# Side-chain changes in a minibinder against ATP synthase subunit delta

The target was the mitochondrial ATP synthase F(1) complex subunit delta.

Target sequence: MLAARRLVPLLAARPPLLPRARGYAEPAAGPVPMAFTFASPTQVFYNAANVKQVDVPTLTGSFGILASHVPTLQVLKPGVVTVHAEDGTATKYFVSSGSVTVHADSTVQVLAEEAVTMDMLDLATAKSNLEKAVSEMAAASDEAAKAEAQIKVEANEALVKALE

Starting binder sequence: SSELRELLRQFKRRAVELLRENGMDEEAELVEEYYDALEEEGEQGASSDEARRRRLRLMQRLFVAHQRFIDAQAQ

In silico complex, binder last:
Amino acid sequence: MLAARRLVPLLAARPPLLPRARGYAEPAAGPVPMAFTFASPTQVFYNAANVKQVDVPTLTGSFGILASHVPTLQVLKPGVVTVHAEDGTATKYFVSSGSVTVHADSTVQVLAEEAVTMDMLDLATAKSNLEKAVSEMAAASDEAAKAEAQIKVEANEALVKALE
Amino acid sequence: SSELRELLRQFKRRAVELLRENGMDEEAELVEEYYDALEEEGEQGASSDEARRRRLRLMQRLFVAHQRFIDAQAQ
């Protein structure tokens, strides 16, 4: 009889608890892992690793990615990617360009054209590379060479700023 | 390595699928071209300056297409 099905909807329709009077973090909002993959054309940095949060440099500013983020694509600009592990450790990478995709199943994929850990970078080398890129741009004779050099200038400027 | 190439193919498939599901067809085409260029370079065993310039131009085109998409959504 249909009455038994009415009991199930009544139980399923019980009012949700409203956390309106609570000053605490929601209990269901504890650490929710995301599967994070981060690679360049030459290297894999993370492969389906459980992480708490990833911060990426995008056209609209720094973008924080948590689990259950809505599906999206963002294009990276030169800057710092920060990976927040579940244990609270933060690892920083400098990236030149690339993209991030966030999927509905809480997987996140970052591809960066160039990426290195910040620990392996040197300010003096970054300044030297910036000078080289500026010279290449000034000496470029065709539009493809100019565009390539401009990308290098932007990346090295961002790197110098990131290293101070 | 063959492991990295397989991973990048998975990136391509998932990224293109997501972009098309969200009406970002121009971005999806550019992502496909970018990953196809990477695969071609891996099969040839070496990257040339021309190949690198091609990838960088594709990334710049993706940047522009995505900026247009963002601007259109803000209206």

Every structure and every effect on binding described here was predicted by computation, not measured.

## Step 1: R52V

With R52V, in the binder's third helix, predicted binding held about level. Neither the arginine nor the valine made a steady contact with the target, which may be why the exchange mattered little. The pose shifted, and target V75 gained contact with binder M59 while losing binder H66. The starting sequence remained the working design.

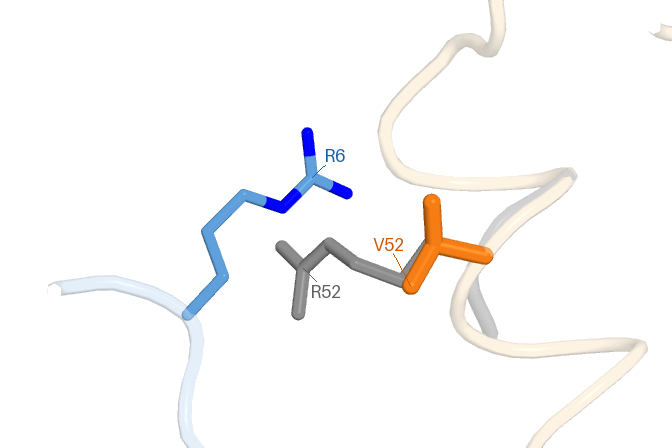
R52V with target R6, the old binder overlaid on the new pose, showing the old side chain in gray, the new one in orange and the target in blue. Each close-up shows one of several predicted models, with close polar atoms joined by dashes; some don't hold up in repeat predictions, and the text doesn't count them.

## Step 2: L7S

L7S, in the first helix, lowered the predicted affinity. The leucine had rested against target strand residues T37 and V44, whereas serine only grazed V44. A small polar side chain probably left too much of that surface uncovered, and leucine stayed.

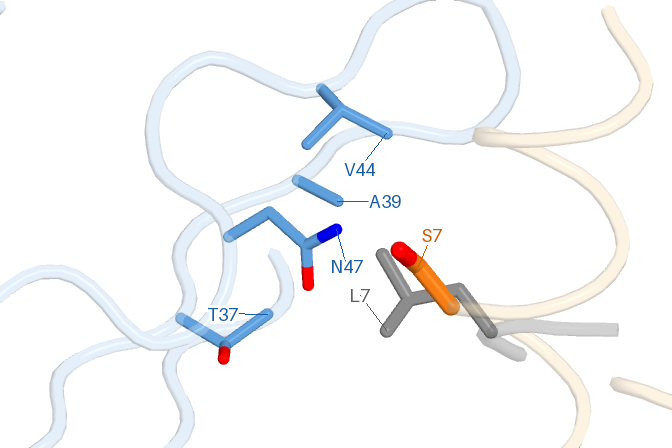
L7S with target T37, A39, V44 and N47.

## Step 3: L8Y

The L8Y variant was expected to bind more weakly than the working design. This first-helix leucine had made only glancing contact with target L111. With tyrosine the binder could not be placed reliably, so there were no new contacts to explain the result. The change was dropped.

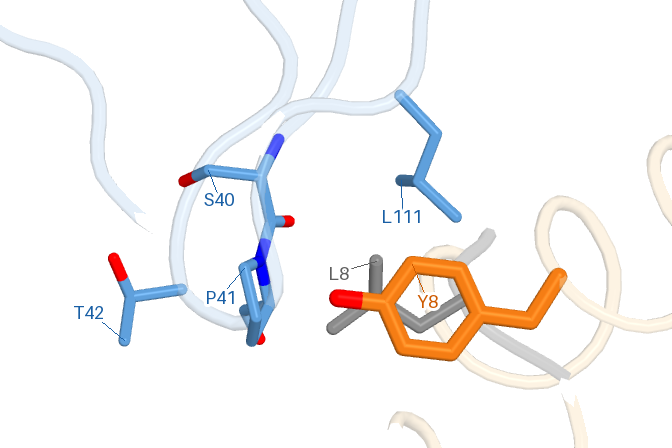
L8Y with target S40, P41, T42 and L111.

## Step 4: A15R

Changing the first helix by A15R impaired modelled binding. Alanine had just reached target T101 and H103. Arginine lay against target S99 and T101, hydrogen-bonding to both and to the backbone of S99 and Q109, while binder L4 lost target Q43. Fitting a long, charged residue here may have cost more than those bonds returned. Alanine was kept.

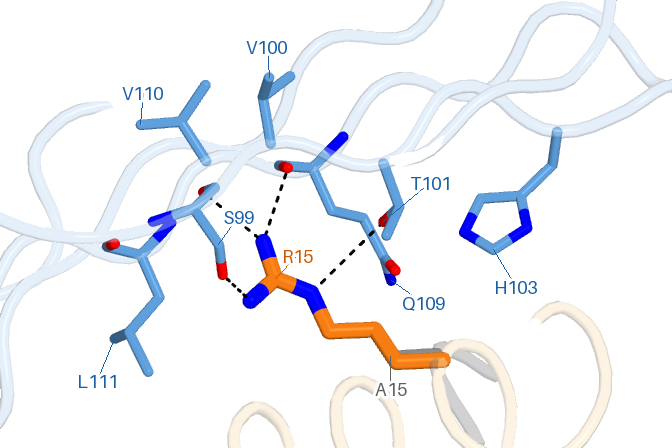
A15R with target S99, T101, H103 and Q109.

## Step 5: Y34Q

The Y34Q variant probably bound less well, by the prediction. From the second helix, tyrosine had leaned on target L111 and hydrogen-bonded to target E113; glutamine found no lasting partner. The pose shifted, making some contacts and breaking others, including that of binder L38 with target P41. The tyrosine seemed to help seat the binder, and it stayed.

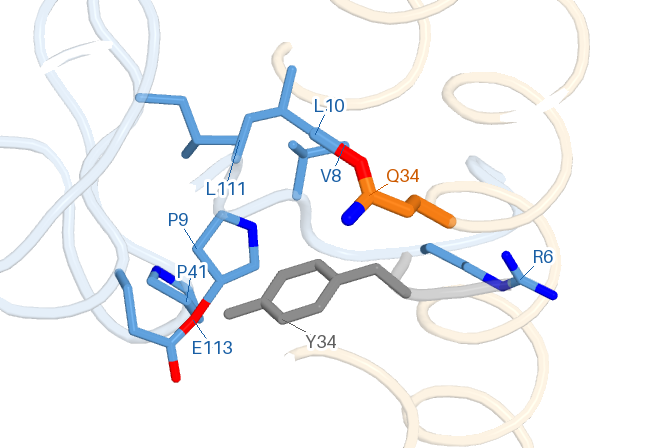
Y34Q with target residues including P41, L111 and E113.

## Step 6: F11Y

On this prediction, F11Y made binding weaker. The first-helix phenylalanine had sat against target T37, Q109 and L111. Tyrosine kept the latter two, traded T37 for T101 and hydrogen-bonded to target S99, while binder Y34 came away from L111. Accommodating the hydroxyl may have pulled the ring from a better position. The change was not kept.

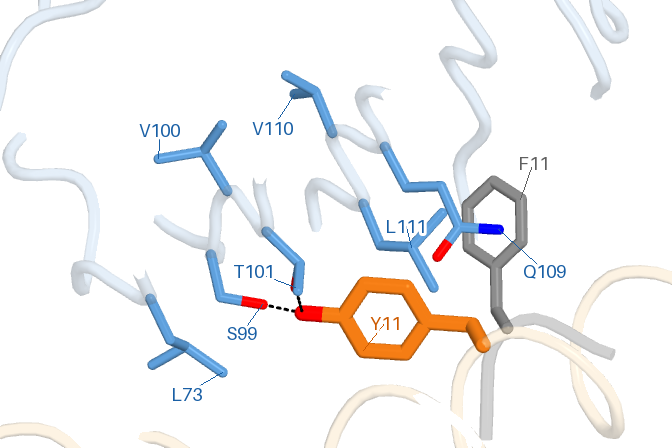
F11Y with target S99, T101, Q109 and L111.

## Step 7: Y34K

With Y34K, predicted binding worsened sharply. The model gave no trustworthy placement, so lysine's contacts could not be compared with those the tyrosine made to target L111 and E113. Together with the glutamine result, this suggested that a flexible polar chain was a poor substitute for the ring, even with a charge complementary to E113. Tyrosine stayed again.

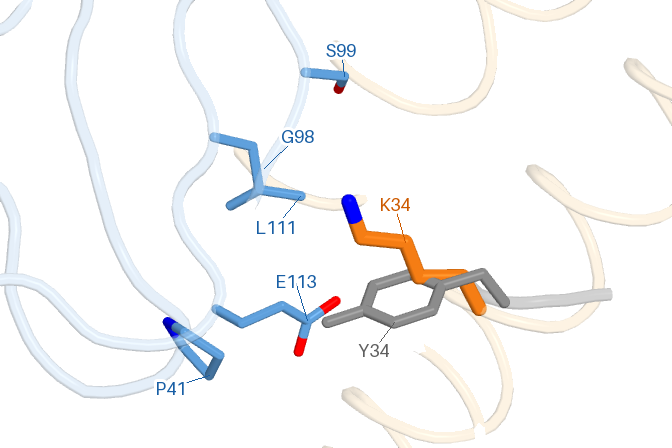
Y34K with target P41, G98, S99, L111 and E113.

## Step 8: M59Y

M59Y, in the third helix, reduced the computed affinity. Methionine had lain over target G98, where the lack of a side chain leaves the backbone accessible. Tyrosine instead met target V75 and S97 and hydrogen-bonded to the backbone of L76, and binder L56 lost target E113. The rigid ring perhaps followed this surface less well, and methionine was retained.

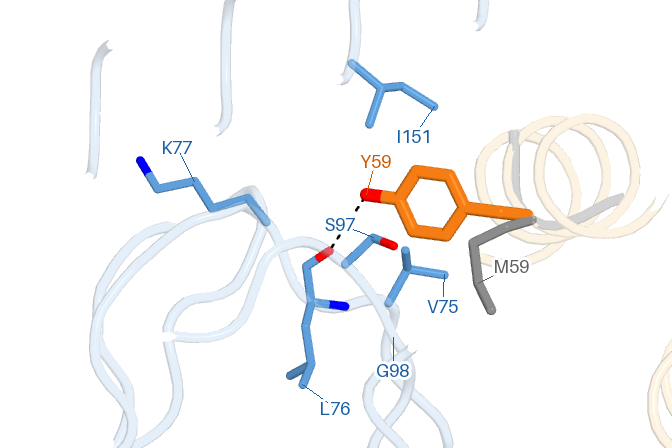
M59Y with target V75, L76, S97 and G98.

## Step 9: Y35I

The Y35I variant was expected to bind about as tightly as the working design. The second-helix tyrosine had pressed against target L111, which isoleucine only brushed. Contacts along the first helix were rearranged, with binder L7 gaining target N47 and binder F11 losing target T37, among others. Gains and losses may have cancelled, and the change was not adopted.

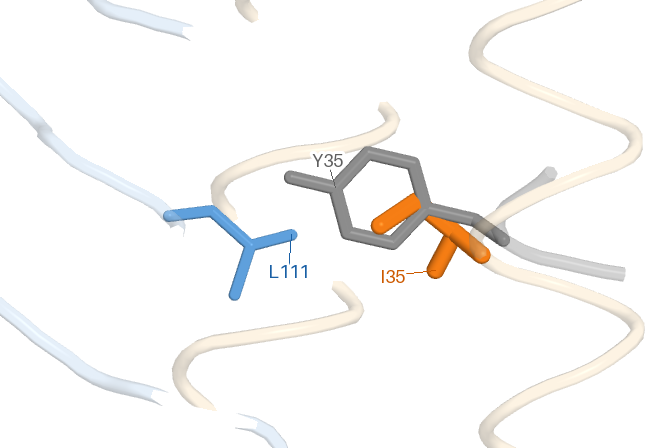
Y35I with target L111.

## Step 10: F63K

Changing the third helix by F63K greatly enhanced predicted binding. Phenylalanine had contacted target L59 and V75, and lysine kept only L59. Elsewhere, binder L4, L38 and R55 gained packing against target P41, L111 and E113 respectively, while binder L56 lost E113.

These contacts did not readily explain so large a gain. Lysine's positive charge may have suited the nearby target E154, although no salt bridge between them was seen at this step. F63K entered the working design.

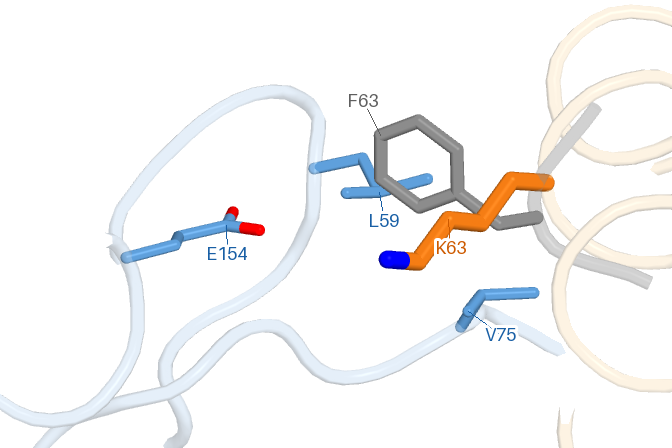
F63K with target L59, V75 and E154.

## Step 11: L62R

The L62R variant, built on the new working design, probably bound worse, according to the model. The third-helix leucine had lightly touched target V75. Arginine hydrogen-bonded to target S99, but binder L4 and L38 lost their new contacts with target P41 and L111. The bond may not have repaid the cost of bringing a charge beside nonpolar surface. Leucine stayed.

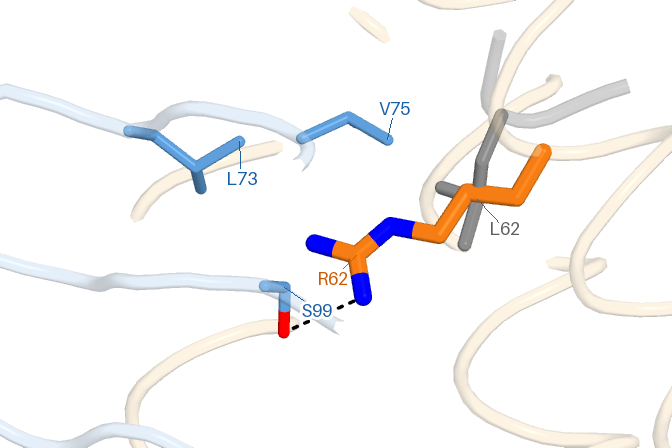
L62R with target L73, V75 and S99.

## Step 12: Y35F

As computed, Y35F weakened binding. In the current working design, the tyrosine both contacted target L111 and hydrogen-bonded to target S99; phenylalanine kept only L111. The missing hydroxyl was a tempting explanation, but isoleucine also lacked it and had been tolerated. The bond may have mattered only in the arrangement that followed F63K, since the starting design did not show it. Tyrosine was kept.

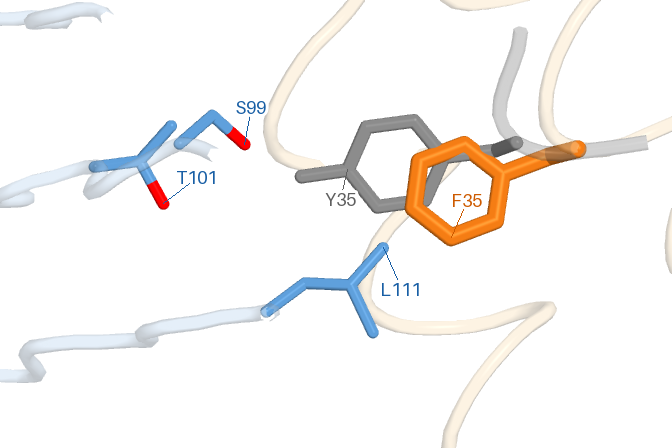
Y35F with target S99, T101 and L111.

## Step 13: F11Q

With F11Q, modelled binding became far worse. Glutamine held on to target Q109 but gave up the ring's contacts with target T37 and L111. Since tyrosine had also done worse, the site appeared to prefer a large and wholly nonpolar side chain. Phenylalanine remained.

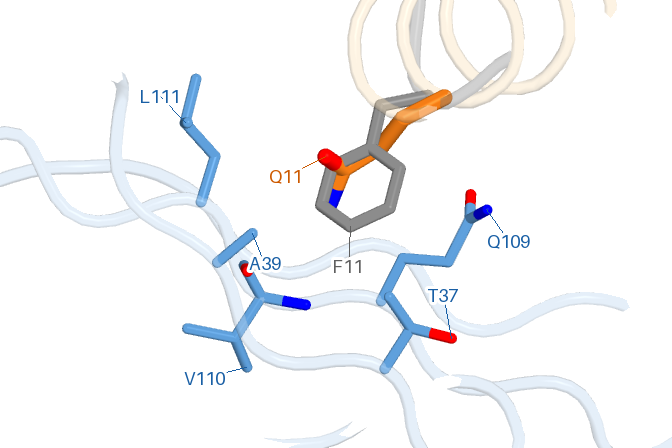
F11Q with target T37, A39, Q109, V110 and L111.

## Step 14: H66T

H66T left the predicted affinity essentially unchanged. The third-helix histidine had contacted target L59, Q74 and V75 and hydrogen-bonded to the V75 backbone, whereas threonine only skimmed target L73 and V75. Binder L62 and K63 both closed onto V75, possibly making up the difference. The working design kept histidine.

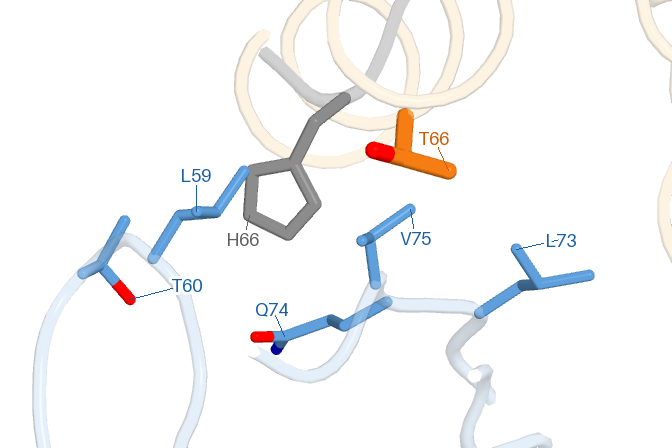
H66T with target L59, L73, Q74 and V75.

## Step 15: M59L

The M59L variant was expected to bind less tightly than the working design. Methionine by now spanned target V75 and G98, and leucine reached only G98, though binder L62 and K63 picked up V75. With both a ring and a branched chain faring worse, methionine's slender, flexible shape seemed the better fit, and it stayed.

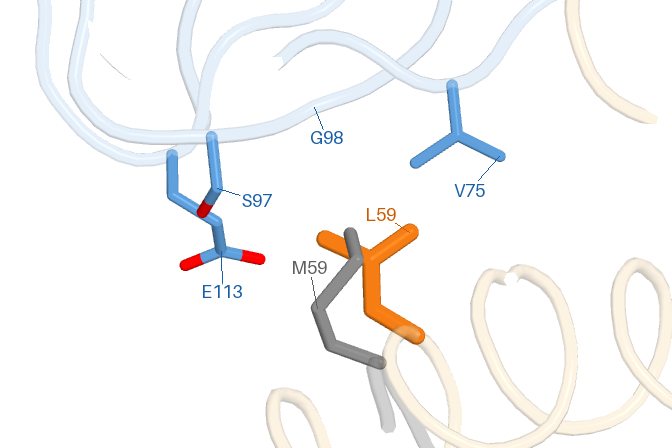
M59L with target V75, S97, G98 and E113.

## Step 16: V31L

Changing the second helix by V31L improved computed binding. Neither residue engaged the target much: valine grazed target L73, and leucine grazed target S99. Around them, binder L18 gained target T101, and binder M24 and E27 gained target L73, while some packing at target P41, L111 and E113 was lost. The benefit was plausibly indirect, with the larger side chain adjusting how the helices sat. V31L was carried forward with F63K.

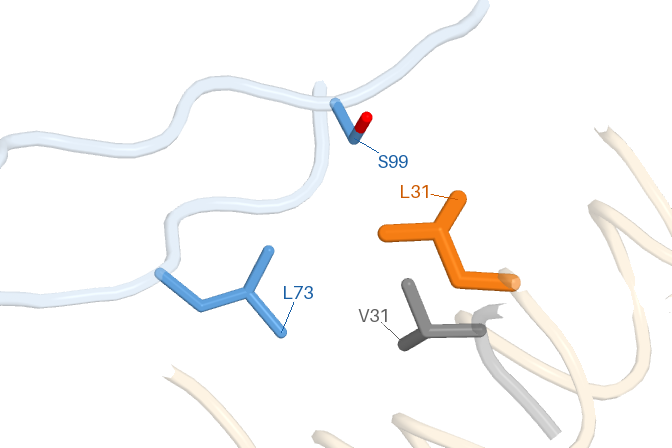
V31L with target L73 and S99.

## Step 17: L19A

The L19A variant probably bound better, by the prediction. The first-helix leucine had rested on target L73, which alanine scarcely reached. Binder R14 and L18 gained contact with target Q109 and T72 respectively, and binder R52 formed a salt bridge with target E114, although binder E27 and H66 lost interactions with L73. Removing bulk may have let the first helix settle more favorably. L19A joined the working design.

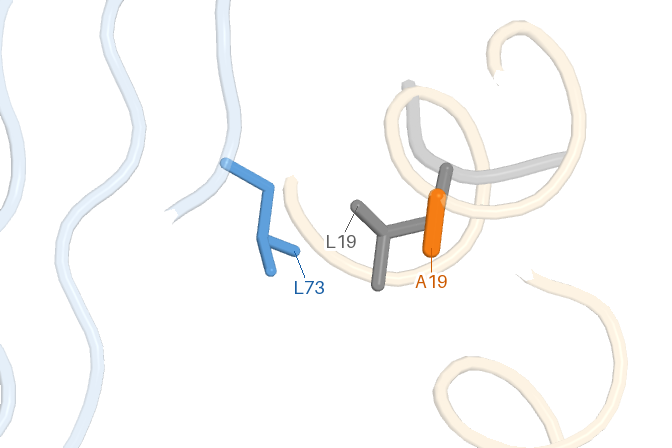
L19A with target L73.

## Step 18: H66I

In the model, H66I made binding weaker. Histidine had lain against target L59 and V75, while isoleucine met target L73 and Q74 instead. Binder L18 lost target T72, and binder R55 lost packing against target P41 and E113. Because threonine had been tolerated earlier, losing histidine was unlikely to be the whole reason; isoleucine's greater nonpolar bulk may have disturbed the fit. Histidine stayed.

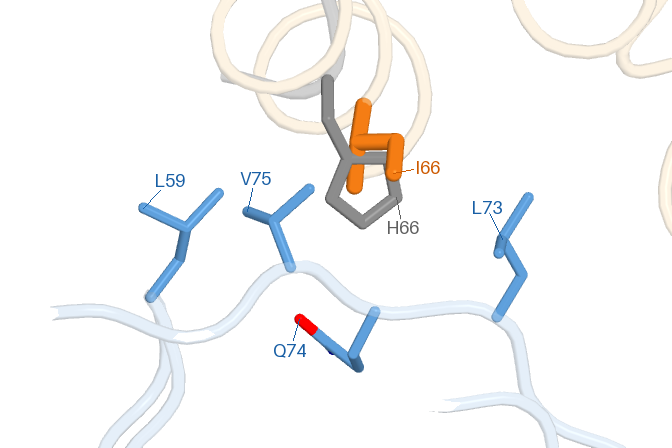
H66I with target L59, L73, Q74 and V75.

## Step 19: M24Q

With M24Q, predicted binding held roughly steady. Methionine, in the loop between the binder's first two helices, had leaned on target L73, and glutamine made only faint contact with it. That interaction apparently contributed little, and the working design was left as it was.

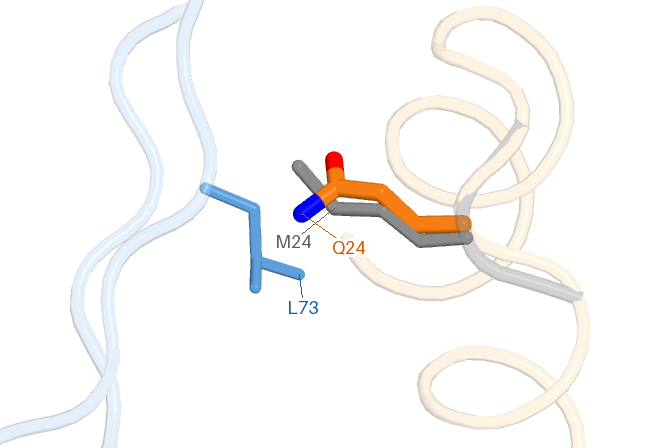
M24Q with target L73.

## The final design and what the target favored

The best design of the series carried L19A, V31L and F63K. It was predicted to bind far better than the start, and its interface was modelled with confidence.

Final binder sequence: SSELRELLRQFKRRAVELARENGMDEEAELLEEYYDALEEEGEQGASSDEARRRRLRLMQRLKVAHQRFIDAQAQ

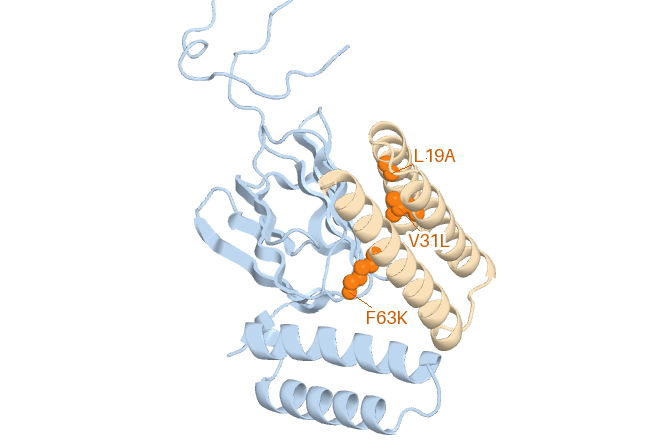
The whole final complex, with the target in pale blue, the binder in pale orange and the side chains that differ from the start as orange spheres.

The predictions favored nonpolar cover for the target's strands. On the binder's first helix, that meant leucine at position 7 against target T37 and V44, and phenylalanine at 11 across target T37, A39 and Q109 to L111. Binder L4, R14 and L18 extended this face, with R14 salt-bridged to target D105, although none was varied. On the second helix, tyrosine was preferred at 34, offering a ring to target L111 and a hydrogen bond to target E113. At 35, tyrosine did better than phenylalanine once K63 was present, while isoleucine had matched it in the starting design.

On the third helix, the predictions favored flexible methionine at 59 over target G98, leucine over arginine at 62, and lysine over phenylalanine at 63. In the final model that lysine touched target L59 and formed a salt bridge with target E154. Alanine at 19 and leucine at 31 were favored despite little direct contact, probably through the fit of their neighbors. Binder positions 24, 52 and 66 each tolerated a substitution, although 66 fared worse with isoleucine.

The changes to avoid, on these predictions, were polar replacements at binder positions 7 and 11, loss of the ring at 34, tyrosine at 8, tyrosine or leucine at 59, and arginine at 15 or 62. New hydrogen bonds were a poor guide by themselves: A15R, F11Y and L62R each gained bonding to target S99, and each was predicted to bind more weakly.